# A minibinder against a DUF5615 domain

The target was a DUF5615 domain-containing protein from Bacteroidota.

Target sequence: MKILLDENLPVKLKFNLTEFDTYTVRDMSWNSYKNGALLKAAVENEFICFITSDKNIQFQHKLSELNLSFIILNIKLLKWEYIEPLVEKLKETIKTAEIGKIYSIHN

Starting binder sequence: SMSKKERQKEELKEAFRIIAREGKKEGEKRQIVLLDFFVFIENNPQYDLSNEEKEDVMSEVLKEFFGDNQ

All structures and binding changes described here were computed, and none was confirmed by experiment.

## Binder helix 2 and the target's K34–K40 stretch

In trial 1, I32→H with V39→I rendered the binder less potent in the prediction. I39 rested against target G36 and A37 as valine had, while H32 only grazed target K40 and E44 and lost isoleucine's faint contact with target V43. New hydrogen bonds appeared elsewhere, so the contacts did not readily explain the decline. The starting design remained the template, the best so far on which each trial was built.

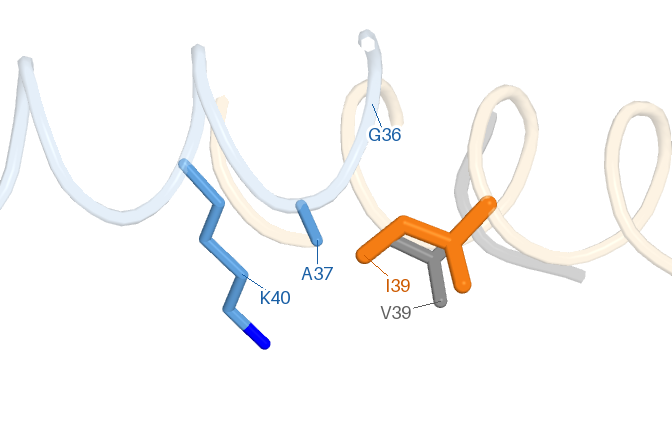
Binder V39→I beside target G36, A37 and K40, with the old side chain gray, the new one orange and target residues blue. Only one of the repeated predictions is pictured each time, with dashes for its possible hydrogen bonds; the text goes by what most predictions agree on, which may be fewer bonds.

With L34→Y and E42→Q in trial 2, the modelled binder appeared to bind far less tightly. Binder L34 had leaned on target K62, and E42 had hydrogen-bonded to the backbone of target N35 and G36. Glutamine's neutral amide may have been a poorer acceptor, or tyrosine too bulky, but the variant could not be placed reliably enough to tell.

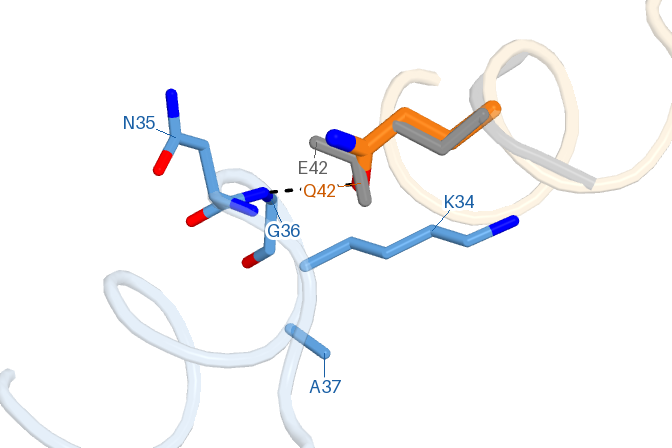
Binder E42→Q beside target K34, N35, G36 and A37.

Under D36→E and V39→W in trial 3, the interface was predicted to become much weaker. Binder D36 had formed a salt bridge with target K40, and V39 had lain against target G36 and A37. Such small residues bring a partner close to the backbone, plausibly leaving no room for an indole, though no dependable complex emerged to show it.

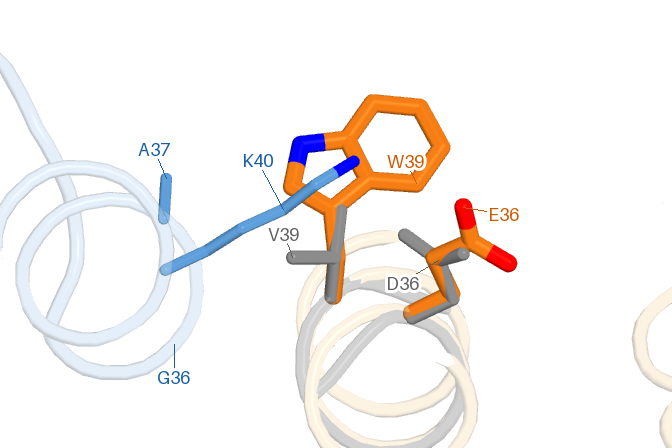
Binder V39→W and D36→E, overlaid on the template's pose, near target G36, A37 and K40.

## The polar contacts and the hydrophobic patch

When trial 4 applied E42→M and E55→S, predicted binding went down sharply. Both glutamates had hydrogen-bonded to target backbone, E42 at N35 and G36, and E55 at H61 and K62. Methionine is a poor acceptor and serine has little reach, so both attachments may have gone together. The variant's position was uncertain.

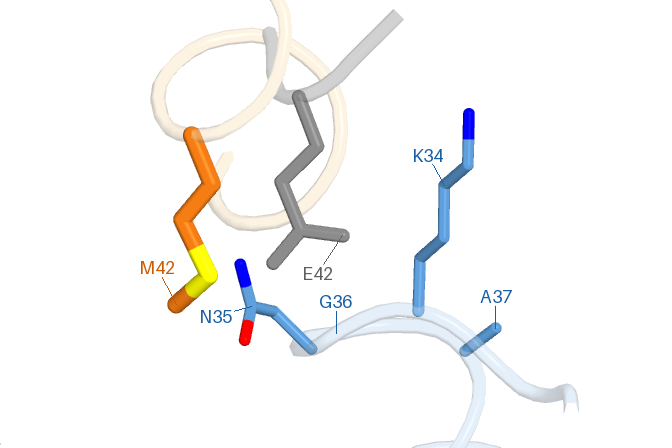
Binder E42→M with target K34 through A37.

Relative to the template, E42→I and S59→G in trial 5 greatly weakened the computed association, leaving no convincing arrangement. Isoleucine's side chain could not reproduce E42's hydrogen bonds, and glycine removed the serine that had bonded to target K62. Glycine might also have loosened binder helix 3.

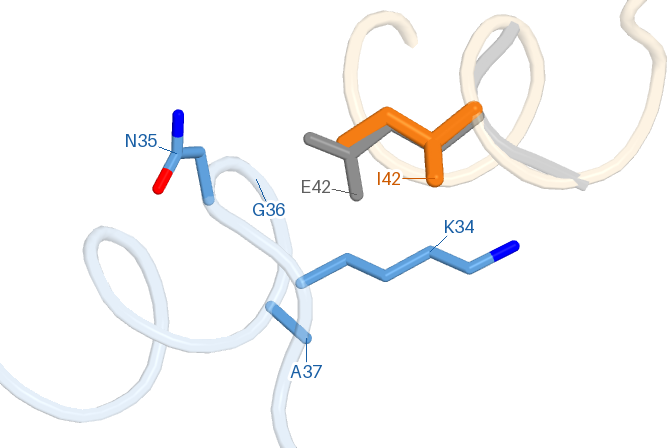
Binder E42→I, superimposed on the template's pose, with target K34 through A37.

As for L35→G and E42→A in trial 6, the binder was predicted to hold on far more loosely. Binder L35 had nestled among target L39, V43, L66 and K40, a largely hydrophobic patch suited to leucine. The replacements stripped away that side chain and the carboxylate at 42, and either loss could explain why no clear binding mode remained.

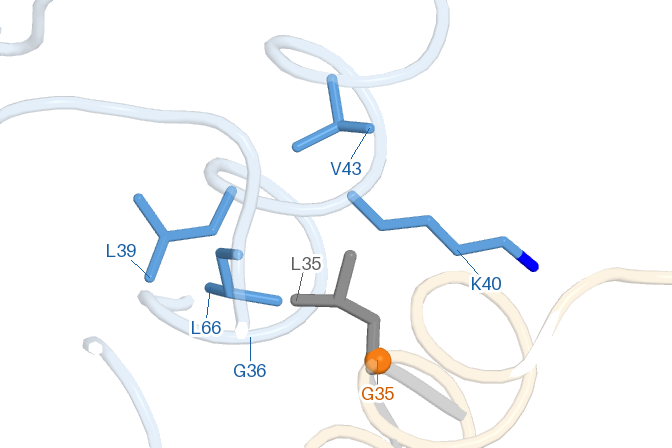
Binder L35→G, overlaid on the template's pose, among target G36, L39, K40, V43 and L66.

In trial 7, D36→Y with E55→S rendered the modelled binder far less potent. Tyrosine lacked the charge that had paired with target K40, and serine was probably too short to reach the backbone of target H61 and K62. The new contacts could not be assigned with confidence.

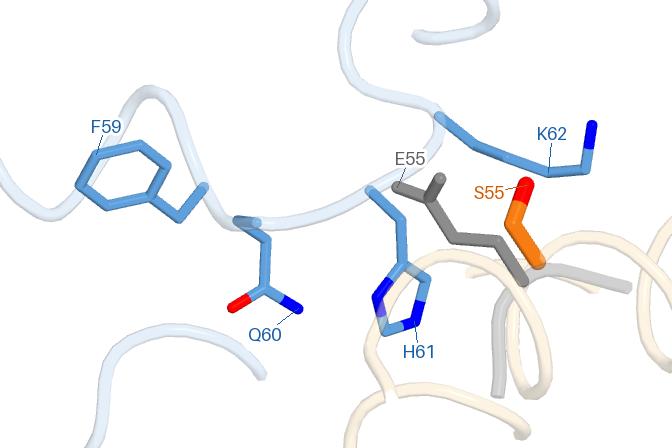
Binder E55→S beside target F59, Q60, H61 and K62.

With L34→K and L35→A in trial 8, the binder appeared much less tightly bound in the prediction, and its placement was doubtful. The new lysine put a positive charge where leucine had touched target K62, inviting repulsion, while alanine presumably left the hydrophobic patch underfilled.

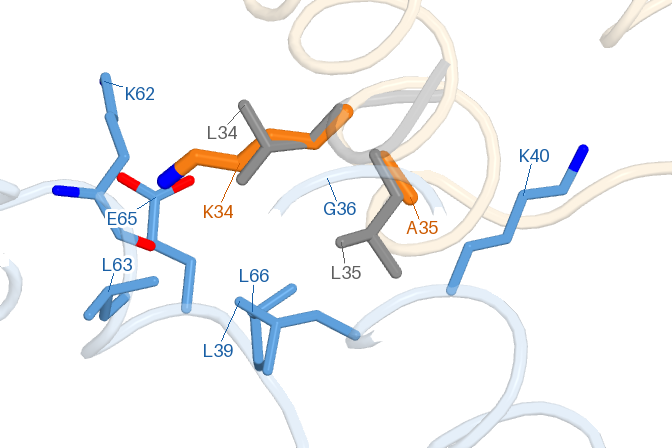
Binder L35→A and L34→K, laid onto the template's pose, near target L39, K40, K62, E65 and L66.

Under L34→H and L35→A in trial 9, the computed interface again became far weaker, with no trustworthy geometry. Histidine is mostly neutral, so repulsion from target K62 was unlikely to explain both results. The shared alanine was the simpler suspect, although both variants also gave up binder L34.

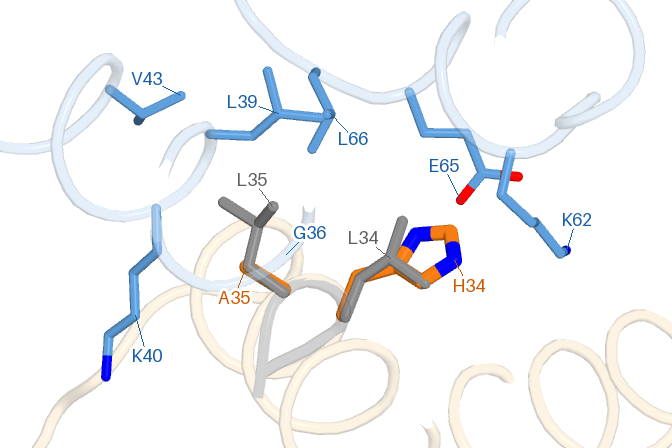
Binder L35→A and L34→H, laid onto the template's pose, near target L39, V43, K62 and L66.

## Around target K34 and H61

When trial 10 applied E42→D and N43→D, predicted binding went up. The shorter D42 kept the hydrogen bond to the backbone of target G36, gave up the one to target N35, and bonded to target K34 through its own backbone. Binder N43 had only brushed that lysine, whereas D43 formed a salt bridge with it. Binder E55 also gained a hydrogen bond to target H61. Two short acids apparently suited this site, though their contributions could not be separated. This variant became the template.

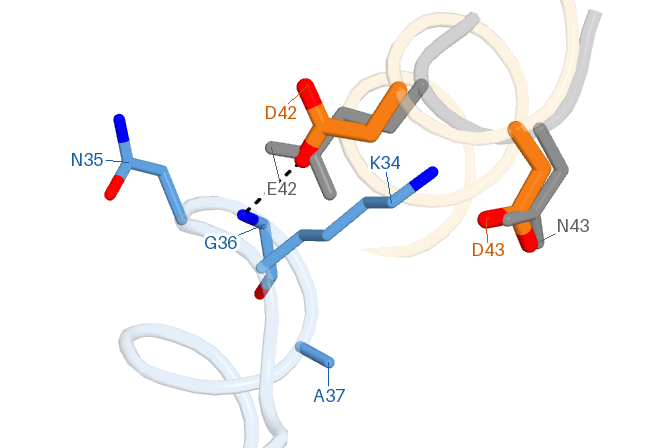
Binder E42→D and N43→D with target K34 through A37.

Relative to the new template, L35→F and E55→F in trial 11 severely weakened the predicted association. A rigid ring may have fitted the hydrophobic patch less well than leucine, and a phenyl group at 55 could not hydrogen-bond to target H61 or K62. The model was too uncertain to distinguish these possibilities.

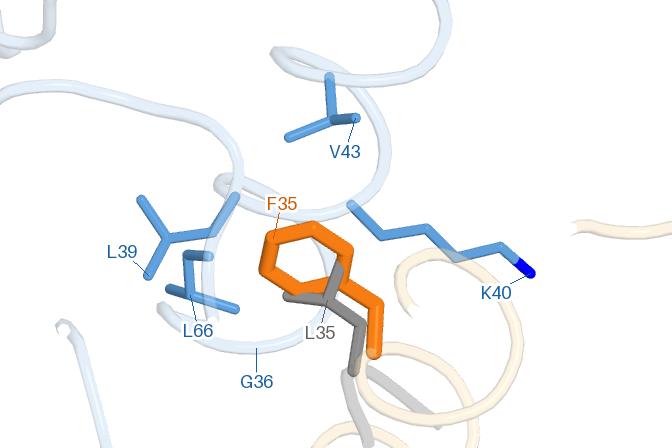
Binder L35→F among target G36, L39, K40, V43 and L66.

As for F38→Q and E55→Q in trial 12, the binder was expected to bind much more loosely. Binder F38 had pressed against target K62 and L63, whereas Q38 met target G36. Q55 still hydrogen-bonded to target H61 but lost the bonds to the target backbone. Binder M58 left target K62 and joined binder N51 and K54 against H61, suggesting that helix 3 had slipped into a less favorable position.

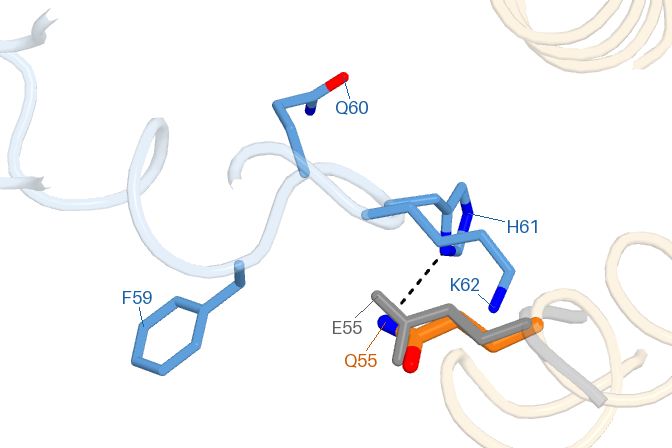
Binder E55→Q with target F59 through K62.

In trial 13, E55→S with M58→I rendered the binder less potent in the model. S55 touched target H61 without any of glutamate's hydrogen bonds, while I58 preserved methionine's contact with target K62. Packing also shifted around binder Q31, L34 and F38, but the missing hydrogen bonds seemed the likelier cost.

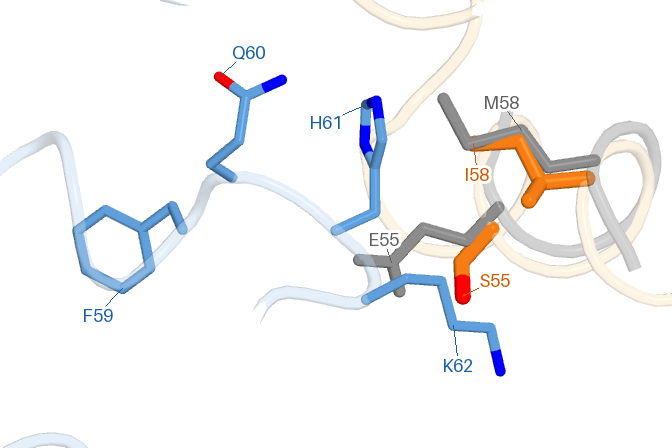
Binder E55→S and M58→I with target F59 through K62.

With D42→T and D43→E in trial 14, the modelled binder appeared to bind far less tightly and had no well-defined position. Threonine removed the carboxylate beside target G36, while glutamate lengthened the acid that had paired with target K34. Keeping a negative charge at binder position 43 was evidently not sufficient.

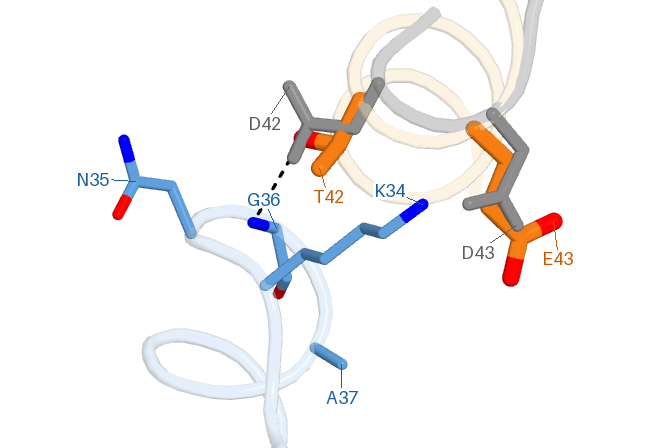
Binder D42→T and D43→E with target K34 through A37.

## Target K40 and the F59–K62 segment

Under E22→R and V39→I in trial 15, the interface was predicted to become stronger. I39 retained valine's contacts with target G36 and A37 and now reached target K40, a plausible benefit of its extra carbon. Binder position 22, on helix 1, made no lasting target contact before or after, although an indirect effect remained possible. Since V39→I had also been in the losing pair of trial 1, its value seemed to depend on the accompanying changes. Both replacements entered the template.

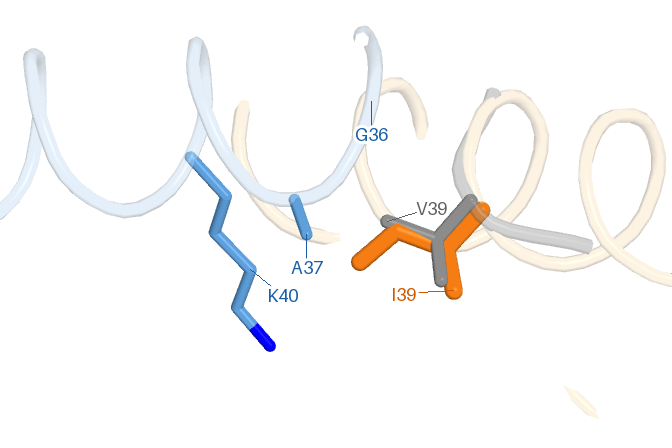
Binder V39→I beside target G36, A37 and K40.

When trial 16 applied D36→G and E55→D, computed binding went down. Glycine abolished the salt bridge to target K40. D55 still lay against target H61 and K62 but no longer hydrogen-bonded to them, suggesting that this site needed glutamate's reach as well as its charge.

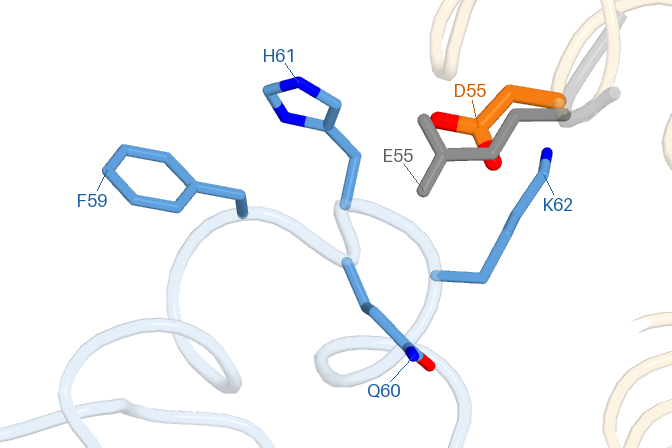
Binder E55→D with target F59 through K62.

Relative to the template, K9→R and K54→F in trial 17 strengthened the predicted association. Neither lysine had touched the target consistently, nor did R9, but F54 settled against F59 in a target loop. Binder F38 and I41 also gained contact with that ring, and F38 reached target G36. This new hydrophobic cluster probably outweighed the loss of E55's hydrogen bond to the backbone of target K62, though a contribution from R9 could not be excluded. Both replacements were kept.

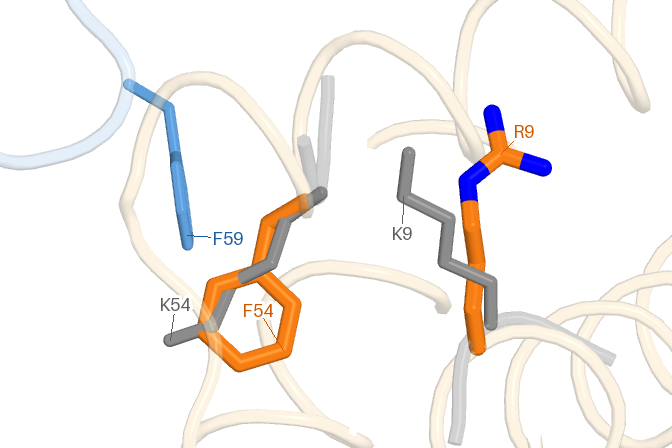
Binder K54→F and K9→R, with target F59.

## The whole interface

The best design came from trial 17 and carried K9→R, E22→R, V39→I, E42→D, N43→D and K54→F. It was predicted to bind far better than the starting design, with a confidently modelled interface.

Final binder sequence: SMSKKERQREELKEAFRIIARRGKKEGEKRQIVLLDFFIFIDDNPQYDLSNEEFEDVMSEVLKEFFGDNQ

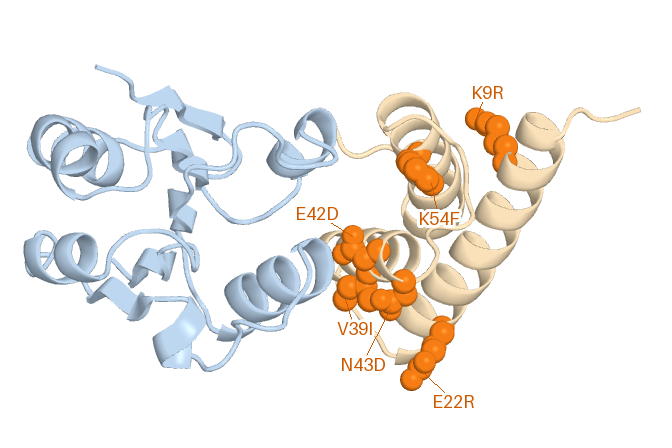
The final complex, with the target pale blue, the binder pale orange and side chains that differ from the start as orange spheres.

For packing, the predictions favored leucine at binder position 35 against target L39, V43 and L66, and a modest branched side chain at 39 over target G36 and A37. They also favored nonpolar company for target F59, supplied by binder F38, I41, F54 and M58, with binder L34 alongside target K62.

Among polar contacts, they favored acids of particular lengths: aspartate at binder position 42 for the backbone of target G36, glutamate at 55 for the backbone around target H61, and aspartate at 36 for target K40. Binder D43 was retained, although its salt bridge was not among the final contacts. Binder R30, Q31 and S59 made further polar links to target E65, N67 and K62, respectively.

The predictions disfavored variants that shrank or enlarged binder L35, removed the acid at 42, replaced E55 or put tryptophan at 39. Because every trial changed two residues, each preference for a single position remained an inference.